Substitutions in a nanobody directed at a bacterial DNA repair methyltransferase

The starting design is a 116-residue nanobody modelled against helices and adjoining loops of a bacterial methylated-DNA--[protein]-cysteine S-methyltransferase. All structures are predicted, and binding outcomes are computed from them rather than measured.

Target sequence: MVSYQRIYRVVRRIPQGRVATYGQVASLAGLAGHARQVGYALHALPDGTIVPWHRVVNAAGRISARATPGGDLVQRLLLEREGIRLDARGRVSLDQVRWKPRARVGAG

Starting design: EVQLVESGGGQVETGGSLRLSCQASGSNLNLLLMAWFRQRPGKEREFVATIWGDDDSTTYGSSVKGRFTISRDNAKSTVYLQMNSLKPEDTAVYYCYAYSYGTESWGQGTQVTVSS

Modelled complex:
């Protein structure tokens, strides 16, 4: 699962109090255009994971709708604990809270 | 593995009070949070209140804020929900919930019925 490990490494870099979109994570993992693969990788995370999957949202800034009871509510609780406000529809303000990582590669 | 057992449900008149308890037991009780959820008739399960394991900070759902209080007894791994000024719309099955690092546990639920 080489691409999953790249995705997890990117997600681990998202700071507390910030979010990234699925597309942003995909691009930083070298999988530009493959945002669906990020969703698959996060779904595959084992119980007890320390990967901060809750910090990944869709392009509209909305937390995921999950079929399991309480799944989207847990993501909301985790984000609100970090000081991120969500509206009634589960959206964050990407202008205010989106992670803006520094350039990964120097001049060259 | 964490097991959760709720108690304290019952029937009460509008304006009354009830106190729910949730006792956690198991091999690892270092929980990140404990919470109460409820499911009203015909509705999806919804958040009521949470208490965080590291500093006892609390968060409430908007429909219960100011009327419900979540608290914890650190010595017994028990979480309480004090429900005051009860309304008929508070009628629901109340579920205890615990979360620790991607692992979640639910209690079986306790019925609260608020009659007019």
């Amino acid at each position: 699962m080489v691409s999953y490990q790249r995705i997890y490494r990117v997600v681990r870099r998202i700071p507390q109090g910030r979010v990234a979109t699925y597309g942003q994570v995909a691009s930083l993992a070298g999988l530009a255009g493959h945002a669906r693969q990020v969703g698959y990788a996060l779904h595959a995370l084992p119980d007890g994971t320390i990967v901060p999957w809750h910090r990944v949202v869709n392009a509209a800034g909305r937390i995921s709708a999950r079929a399991t009871p309480g799944g989207d509510l847990v993501q909301r609780l985790l984000l609100e604990r970090e000081g991120i406000r969500l509206d009634a529809r589960g959206r964050v303000s990407l202008d205010q809270v989106r992670w803006k990582p520094r350039a990964r590669v120097g001049a060259g | 593995e964490v097991q959760l057992v709720e108690s304290g449900g019952g029937q009460v008149e509008t304006g009354g009070s009830l106190r729910l308890s949730c006792q956690a037991s198991g091999s690892n009780l270092n929980l990140l949070l404990m919470a109460w959820f409820r499911q009203r008739p015909g509705k999806e399960r919804e958040f009521v209140a949470t208490i965080w394991g590291d500093d006892d900070s609390t968060t409430y759902g908007s429909s219960v804020k100011g009327r419900f209080t979540i608290s914890r007894d650190n010595a017994k791994s028990t979480v309480y929900l004090q429900m005051n000024s009860l309304k008929p719309e508070d009628t629901a099955v109340y579920y205890c919930y615990a979360y620790s690092y991607g692992t979640e546990s639910w209690g079986q639920g306790t019925q609260v019925t608020v009659s007019s």

Numbering is sequential along each chain, not by an antibody scheme. In the binder's CDR2, W52 lies against target L77, L78 and R81, while D54, D55 and S57 make polar contacts with R81. Framework F37 and F47 meet target L73 and L77, respectively. In CDR3, Y97 and Y99 cover target V74, and Y101 reaches the target loop at G48 and T49. Each variant is built from, and compared with, the best design so far, termed the incumbent.

(1) W52→Y, Y97→E and G102→P replace the tryptophan on target L77, L78 and R81, the tyrosine on target V74, and a glycine grazing target D47 and G48. In our computational screen, the combination is predicted to weaken binding. The variant cannot be placed reliably. A charge beside nonpolar V74 may be costly, but no substitution can be singled out.

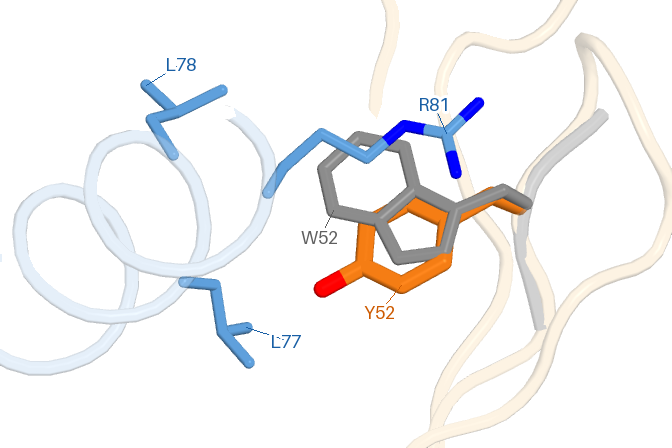
W52→Y, laid onto the earlier pose near target L77, L78 and R81, with the old side chain gray, the new one orange and target residues blue. Each close-up shows one of several predicted models, with close polar atoms joined by dashes; the text follows the consensus of the predictions, so the two can differ.

(2) G102→A adds a methyl group where CDR3 brushes target D47 and G48. Probably, it leaves the modelled binder holding the target just as tightly, and the starting design is retained. The alanine only skims target L45 and P46, apparently adding too little surface to matter.

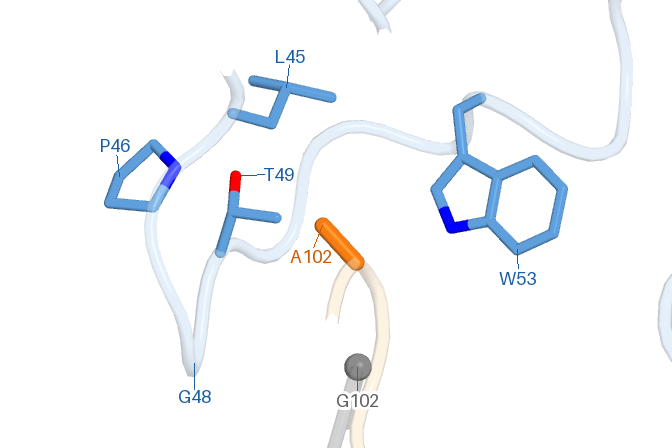
G102→A beside target L45, P46, G48, T49 and W53.

(3) The binder is changed by S57→P, Y101→R and G102→K. S57 hydrogen-bonds to target R81, Y101 pairs its backbone with target G48 and T49, and G102 makes marginal contact. What is predicted to follow is impaired binding. No dependable pose emerges to explain this, although proline lacks serine's hydroxyl and could distort CDR2.

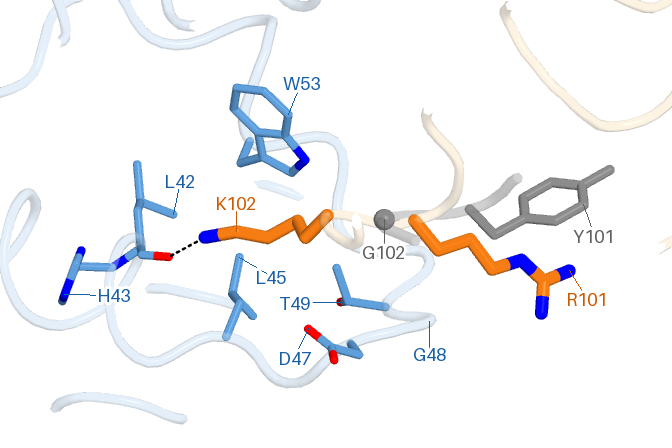
Y101→R and G102→K near target H43, L45, D47, G48 and W53.

(4) W52→M, D55→K and S57→D alter residues that respectively pack against, salt-bridge to and hydrogen-bond to target R81. Our screen predicts essentially unchanged binding, and the variant is not adopted. The binder shifts: M52 keeps only target L77, K55 and D57 find no lasting partner, and D54 loses its salt bridge. New packing of binder L33, Y97 and W106 on target L77, G70 and P69, respectively, may compensate.

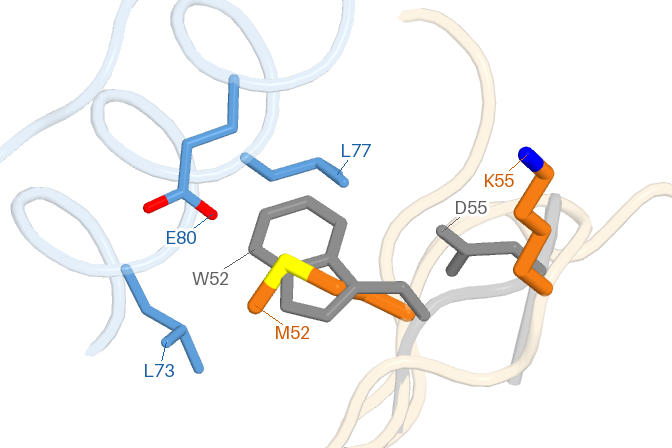
W52→M and D55→K near target L73, L77 and E80, with the old binder laid onto the new pose.

(5) Y101→G, G102→R and E104→S replace the tyrosine at target G48 and T49, its lightly engaged neighbor, and a glutamate with no persistent target contact. Probably, they leave the modelled binder holding the target more tightly, and this variant becomes the incumbent. R102 now rests on target G48, G101 only brushes that loop, and Y99 loses target L78. The contacts do not readily explain the gain; greater flexibility or less negative charge near target D47 might contribute.

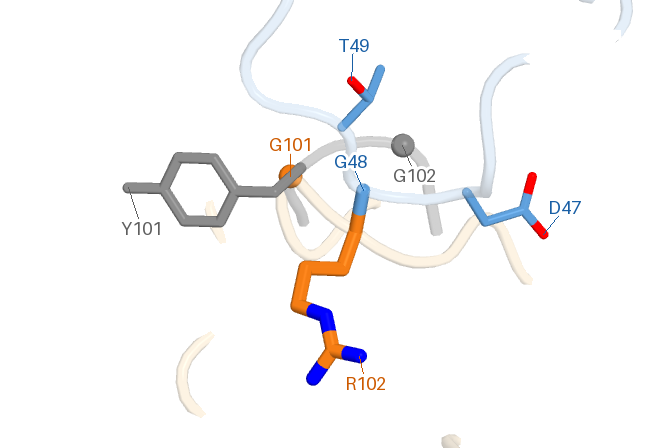
G102→R and Y101→G beside target D47, G48 and T49.

(6) The binder is changed by Y97→T and Y99→L in CDR3, where Y97 lies on target V74 and Y99 now just reaches target W53. What follows is a large predicted enhancement of binding, and both substitutions are carried forward. T97 scarcely meets V74, but L99 nestles against target W53, V74 and L78. Binder F37 and S104 gain packing on target L77 and V74, respectively, and S100 pairs its backbone with target G48. Leucine plausibly fits this nonpolar patch better than tyrosine, with threonine perhaps making room, though their effects are not separated.

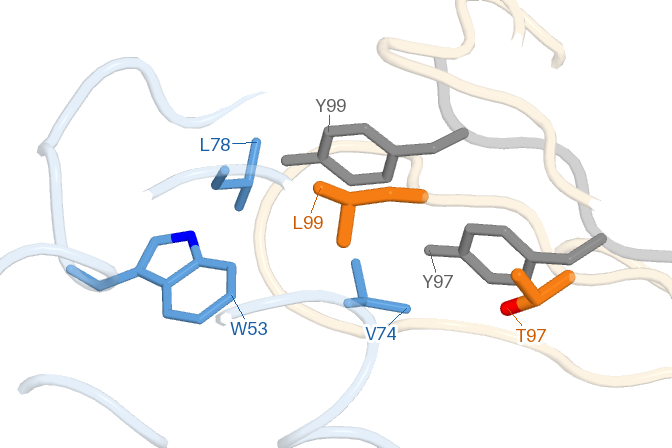
Y99→L and Y97→T with target W53, V74 and L78.

(7) D55→G, G101→R and R102→D span CDR2 and CDR3. In the new incumbent, D55 salt-bridges to target R81, the G101 backbone hydrogen-bonds to target W53, and R102 bonds to the backbone of target H43 and L45. In our screen, the variant is predicted to bind much more weakly. The pose moves, G55 and S57 lack contacts with R81, and R101 occupies target L45 and W53. D102 pairs with target R66 but lies close to target D47, so repulsion may compound the losses at R81.

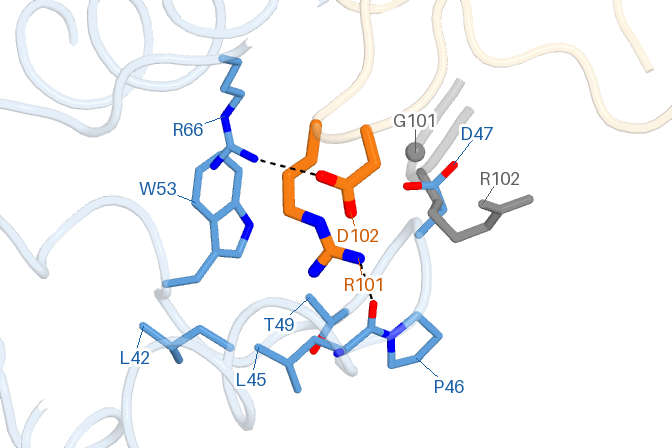
G101→R and R102→D near target L45, D47, W53 and R66, with the old binder laid onto the new pose.

(8) W52→F, L99→A and R102→F alter the packing on target L77, L78 and R81, on W53, V74 and L78, and on H43 and L45, respectively. Probably, they leave the modelled binder holding the target far less tightly. F52 retains only target R81, and A99 hardly reaches target V74. F102 lies on target L42, H43 and W53 without arginine's hydrogen bonds. New contacts from binder N28 and L33 apparently cannot offset these losses.

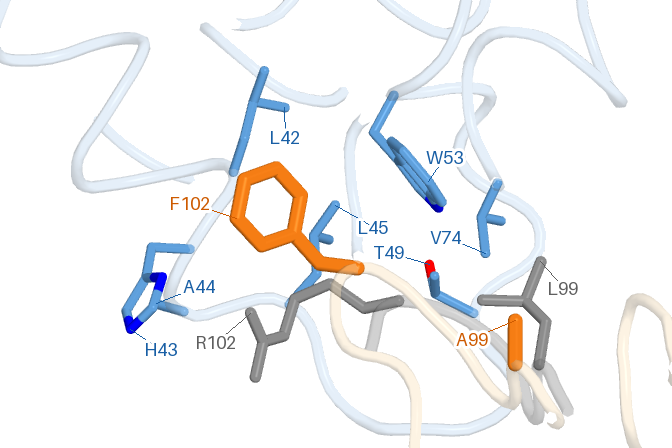
R102→F and L99→A near target L42, H43, W53 and V74.

(9) The binder is changed by W52→Y and R102→T, replacing the tryptophan across target L77, L78 and R81 and the arginine at target H43 and L45. The predicted consequence is severely impaired binding. Y52 keeps R81 and hydrogen-bonds to the L77 backbone but stops packing on the leucines. T102 touches target L45 and W53 without hydrogen bonding, and binder S100 loses its bond to target G48. Both replacements may be too small to do their predecessors' work.

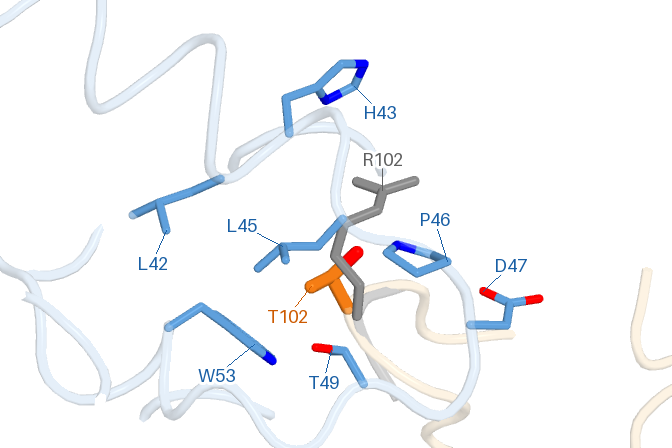
R102→T near target H43, L45, D47 and W53.

(10) N28→R replaces a CDR1 residue in glancing contact with target D47. Our screen predicts about the same binding, so the incumbent stands. Arginine also merely grazes D47, suggesting that a nearby opposite charge adds little unless a stable pair forms.

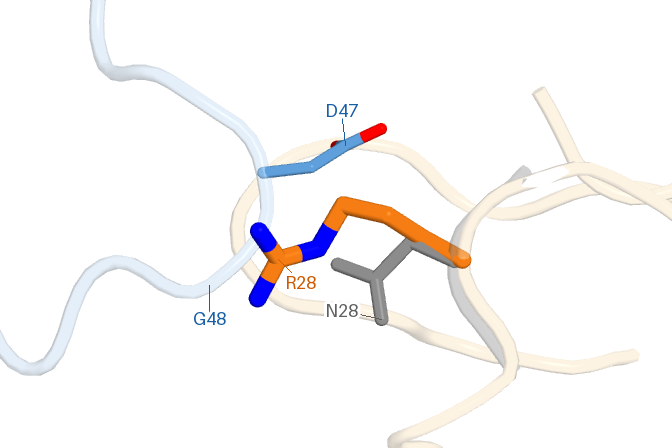
N28→R beside target D47 and G48.

(11) W52→D and D54→Y replace the ring covering target L77, L78 and R81 and a salt-bridge partner of R81. Probably, they leave the binder much less tightly bound, according to the prediction. Its placement is unresolved, but aspartate should suit the leucines poorly, and tyrosine cannot supply the lost charge at position 54.

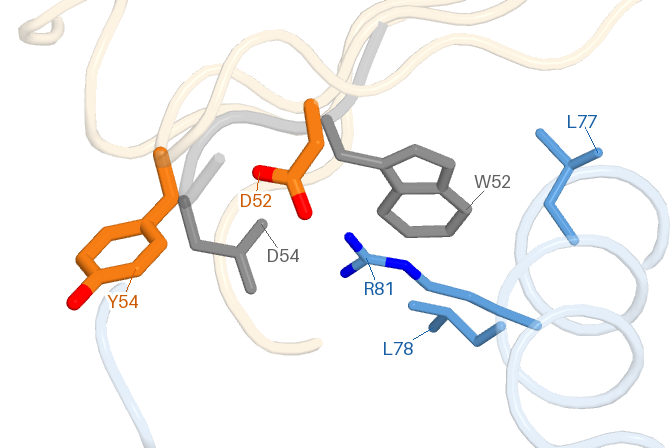
W52→D and D54→Y, laid onto the earlier pose near target L77, L78 and R81.

(12) The binder is changed by D55→Y, S57→Q and G101→F, affecting polar partners of target R81 and the glycine bonded to target W53. What is expected to follow is a large impairment of binding. With no trustworthy pose, disruption around R81 and crowding at position 101 remain conjectures.

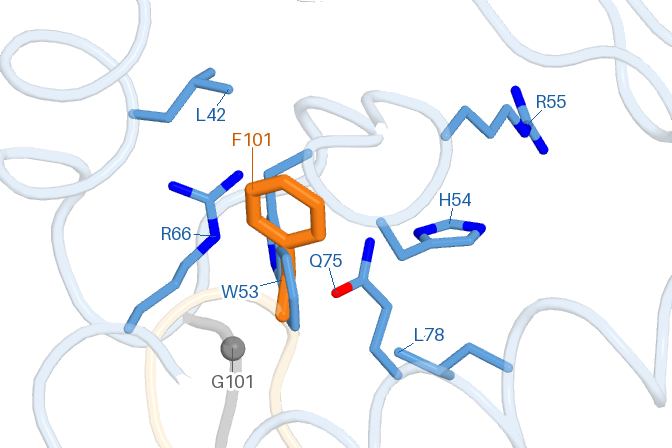
G101→F, laid onto the earlier pose near target L42, W53, R66 and L78.

(13) T103→H replaces a CDR3 threonine that lightly touches target D47. In our screen, it is predicted to strengthen binding, and the variant becomes the incumbent. H103 packs against target H43 and hydrogen-bonds to its backbone. Binder E1 gains a backbone hydrogen bond to target D47, and R102 gains packing on target L42. The gain belongs to this lone substitution, likely because histidine offers both a flat ring and hydrogen-bonding nitrogens beyond threonine's reach.

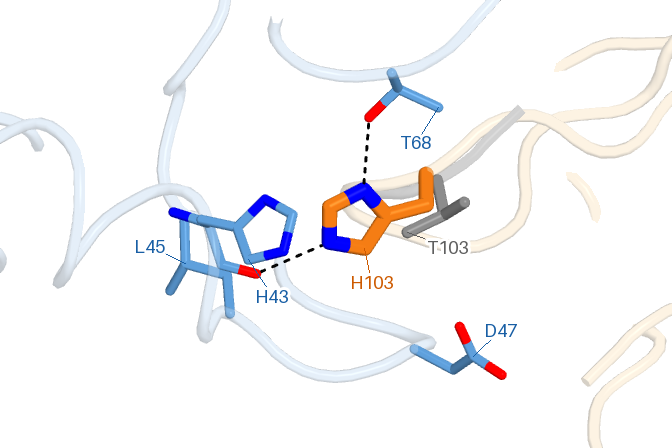
T103→H near target H43, L45, D47 and T68.

(14) S100→R and G101→S alter a serine hydrogen-bonded to target D47 and G48 and the glycine bonded to target W53. Probably, they leave the modelled binder about as tightly bound, and neither is kept. R100 salt-bridges to D47, while S101 retains the W53 bond and adds others to target D47, G48 and T49. The cost of removing water from these groups, with the loss of binder E1's contact to D47 and R102's to L42, may cancel the benefit.

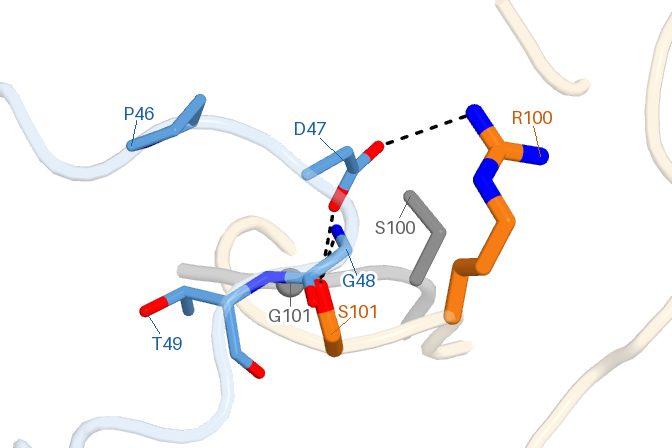
G101→S and S100→R beside target P46, D47, G48 and T49.

(15) The binder is changed by S57→Q and R102→T. S57 hydrogen-bonds to target R81, while R102 now bonds to the target L42 backbone and lies along L42, L45 and W53. What follows is a steep predicted loss of binding. No reliable pose is available, but threonine's short reach is a plausible contributor, as in variant 9.

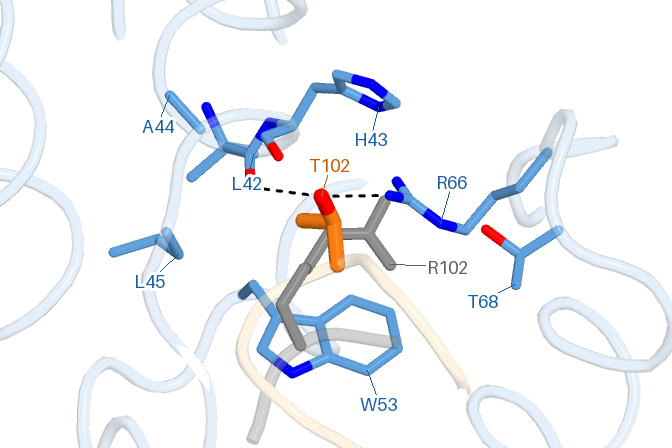
R102→T near target L42, H43, L45 and W53.

(16) L99→Y and H103→T restore the starting residues at positions now contacting target W53, V74 and L78, and target H43, respectively. Our screen predicts much weaker binding. Y99 sits on target L73 and V74 and bonds to the G70 backbone, while T103 bonds to target D47. These contacts seem a poor exchange for the packing on W53, L78 and H43.

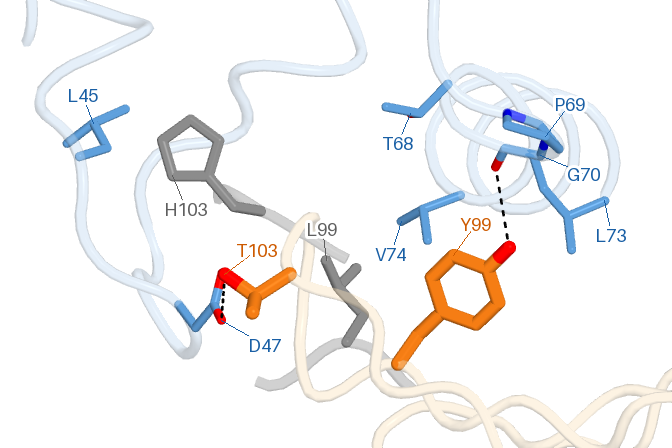
L99→Y and H103→T near target D47, G70, L73 and V74.

The best design overall is variant 13, carrying Y97→T, Y99→L, Y101→G, G102→R, T103→H and E104→S. Its interface is modelled with confidence, and it is predicted to bind far better than the starting design.

Final design: EVQLVESGGGQVETGGSLRLSCQASGSNLNLLLMAWFRQRPGKEREFVATIWGDDDSTTYGSSVKGRFTISRDNAKSTVYLQMNSLKPEDTAVYYCTALSGRHSSWGQGTQVTVSS

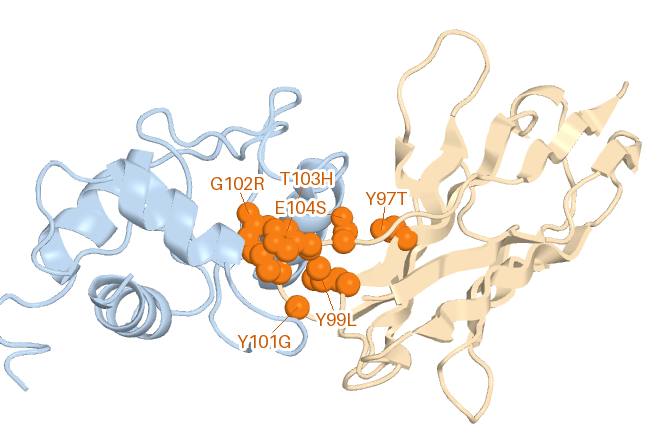
The final complex, with the target pale blue, the binder pale orange and side chains that differ from the start as orange spheres.

The predictions favor a binder that covers the target's nonpolar patch at W53, L73, V74, L77 and L78. Binder F37, F47, W52 and W106 supply aromatic surfaces, alongside leucine at 99 and a compact threonine at 97. Acidic D54 and D55 and the S57 hydroxyl suit target R81, although a shifted pose compensates for their lost contacts in one early variant. In CDR3, the predictions favor a small residue at 101, a long hydrogen-bond donor such as arginine at 102, and histidine at 103 against target H43.

They disfavor combinations that put alanine or tyrosine in place of L99, add bulk at 101, replace R102 or, in most cases, replace W52. Extra positive charge at binder 28 or 100 brings no evident predicted gain. Among the retained substitutions only T103→H is tested alone, so the other preferences are inferred from joint changes.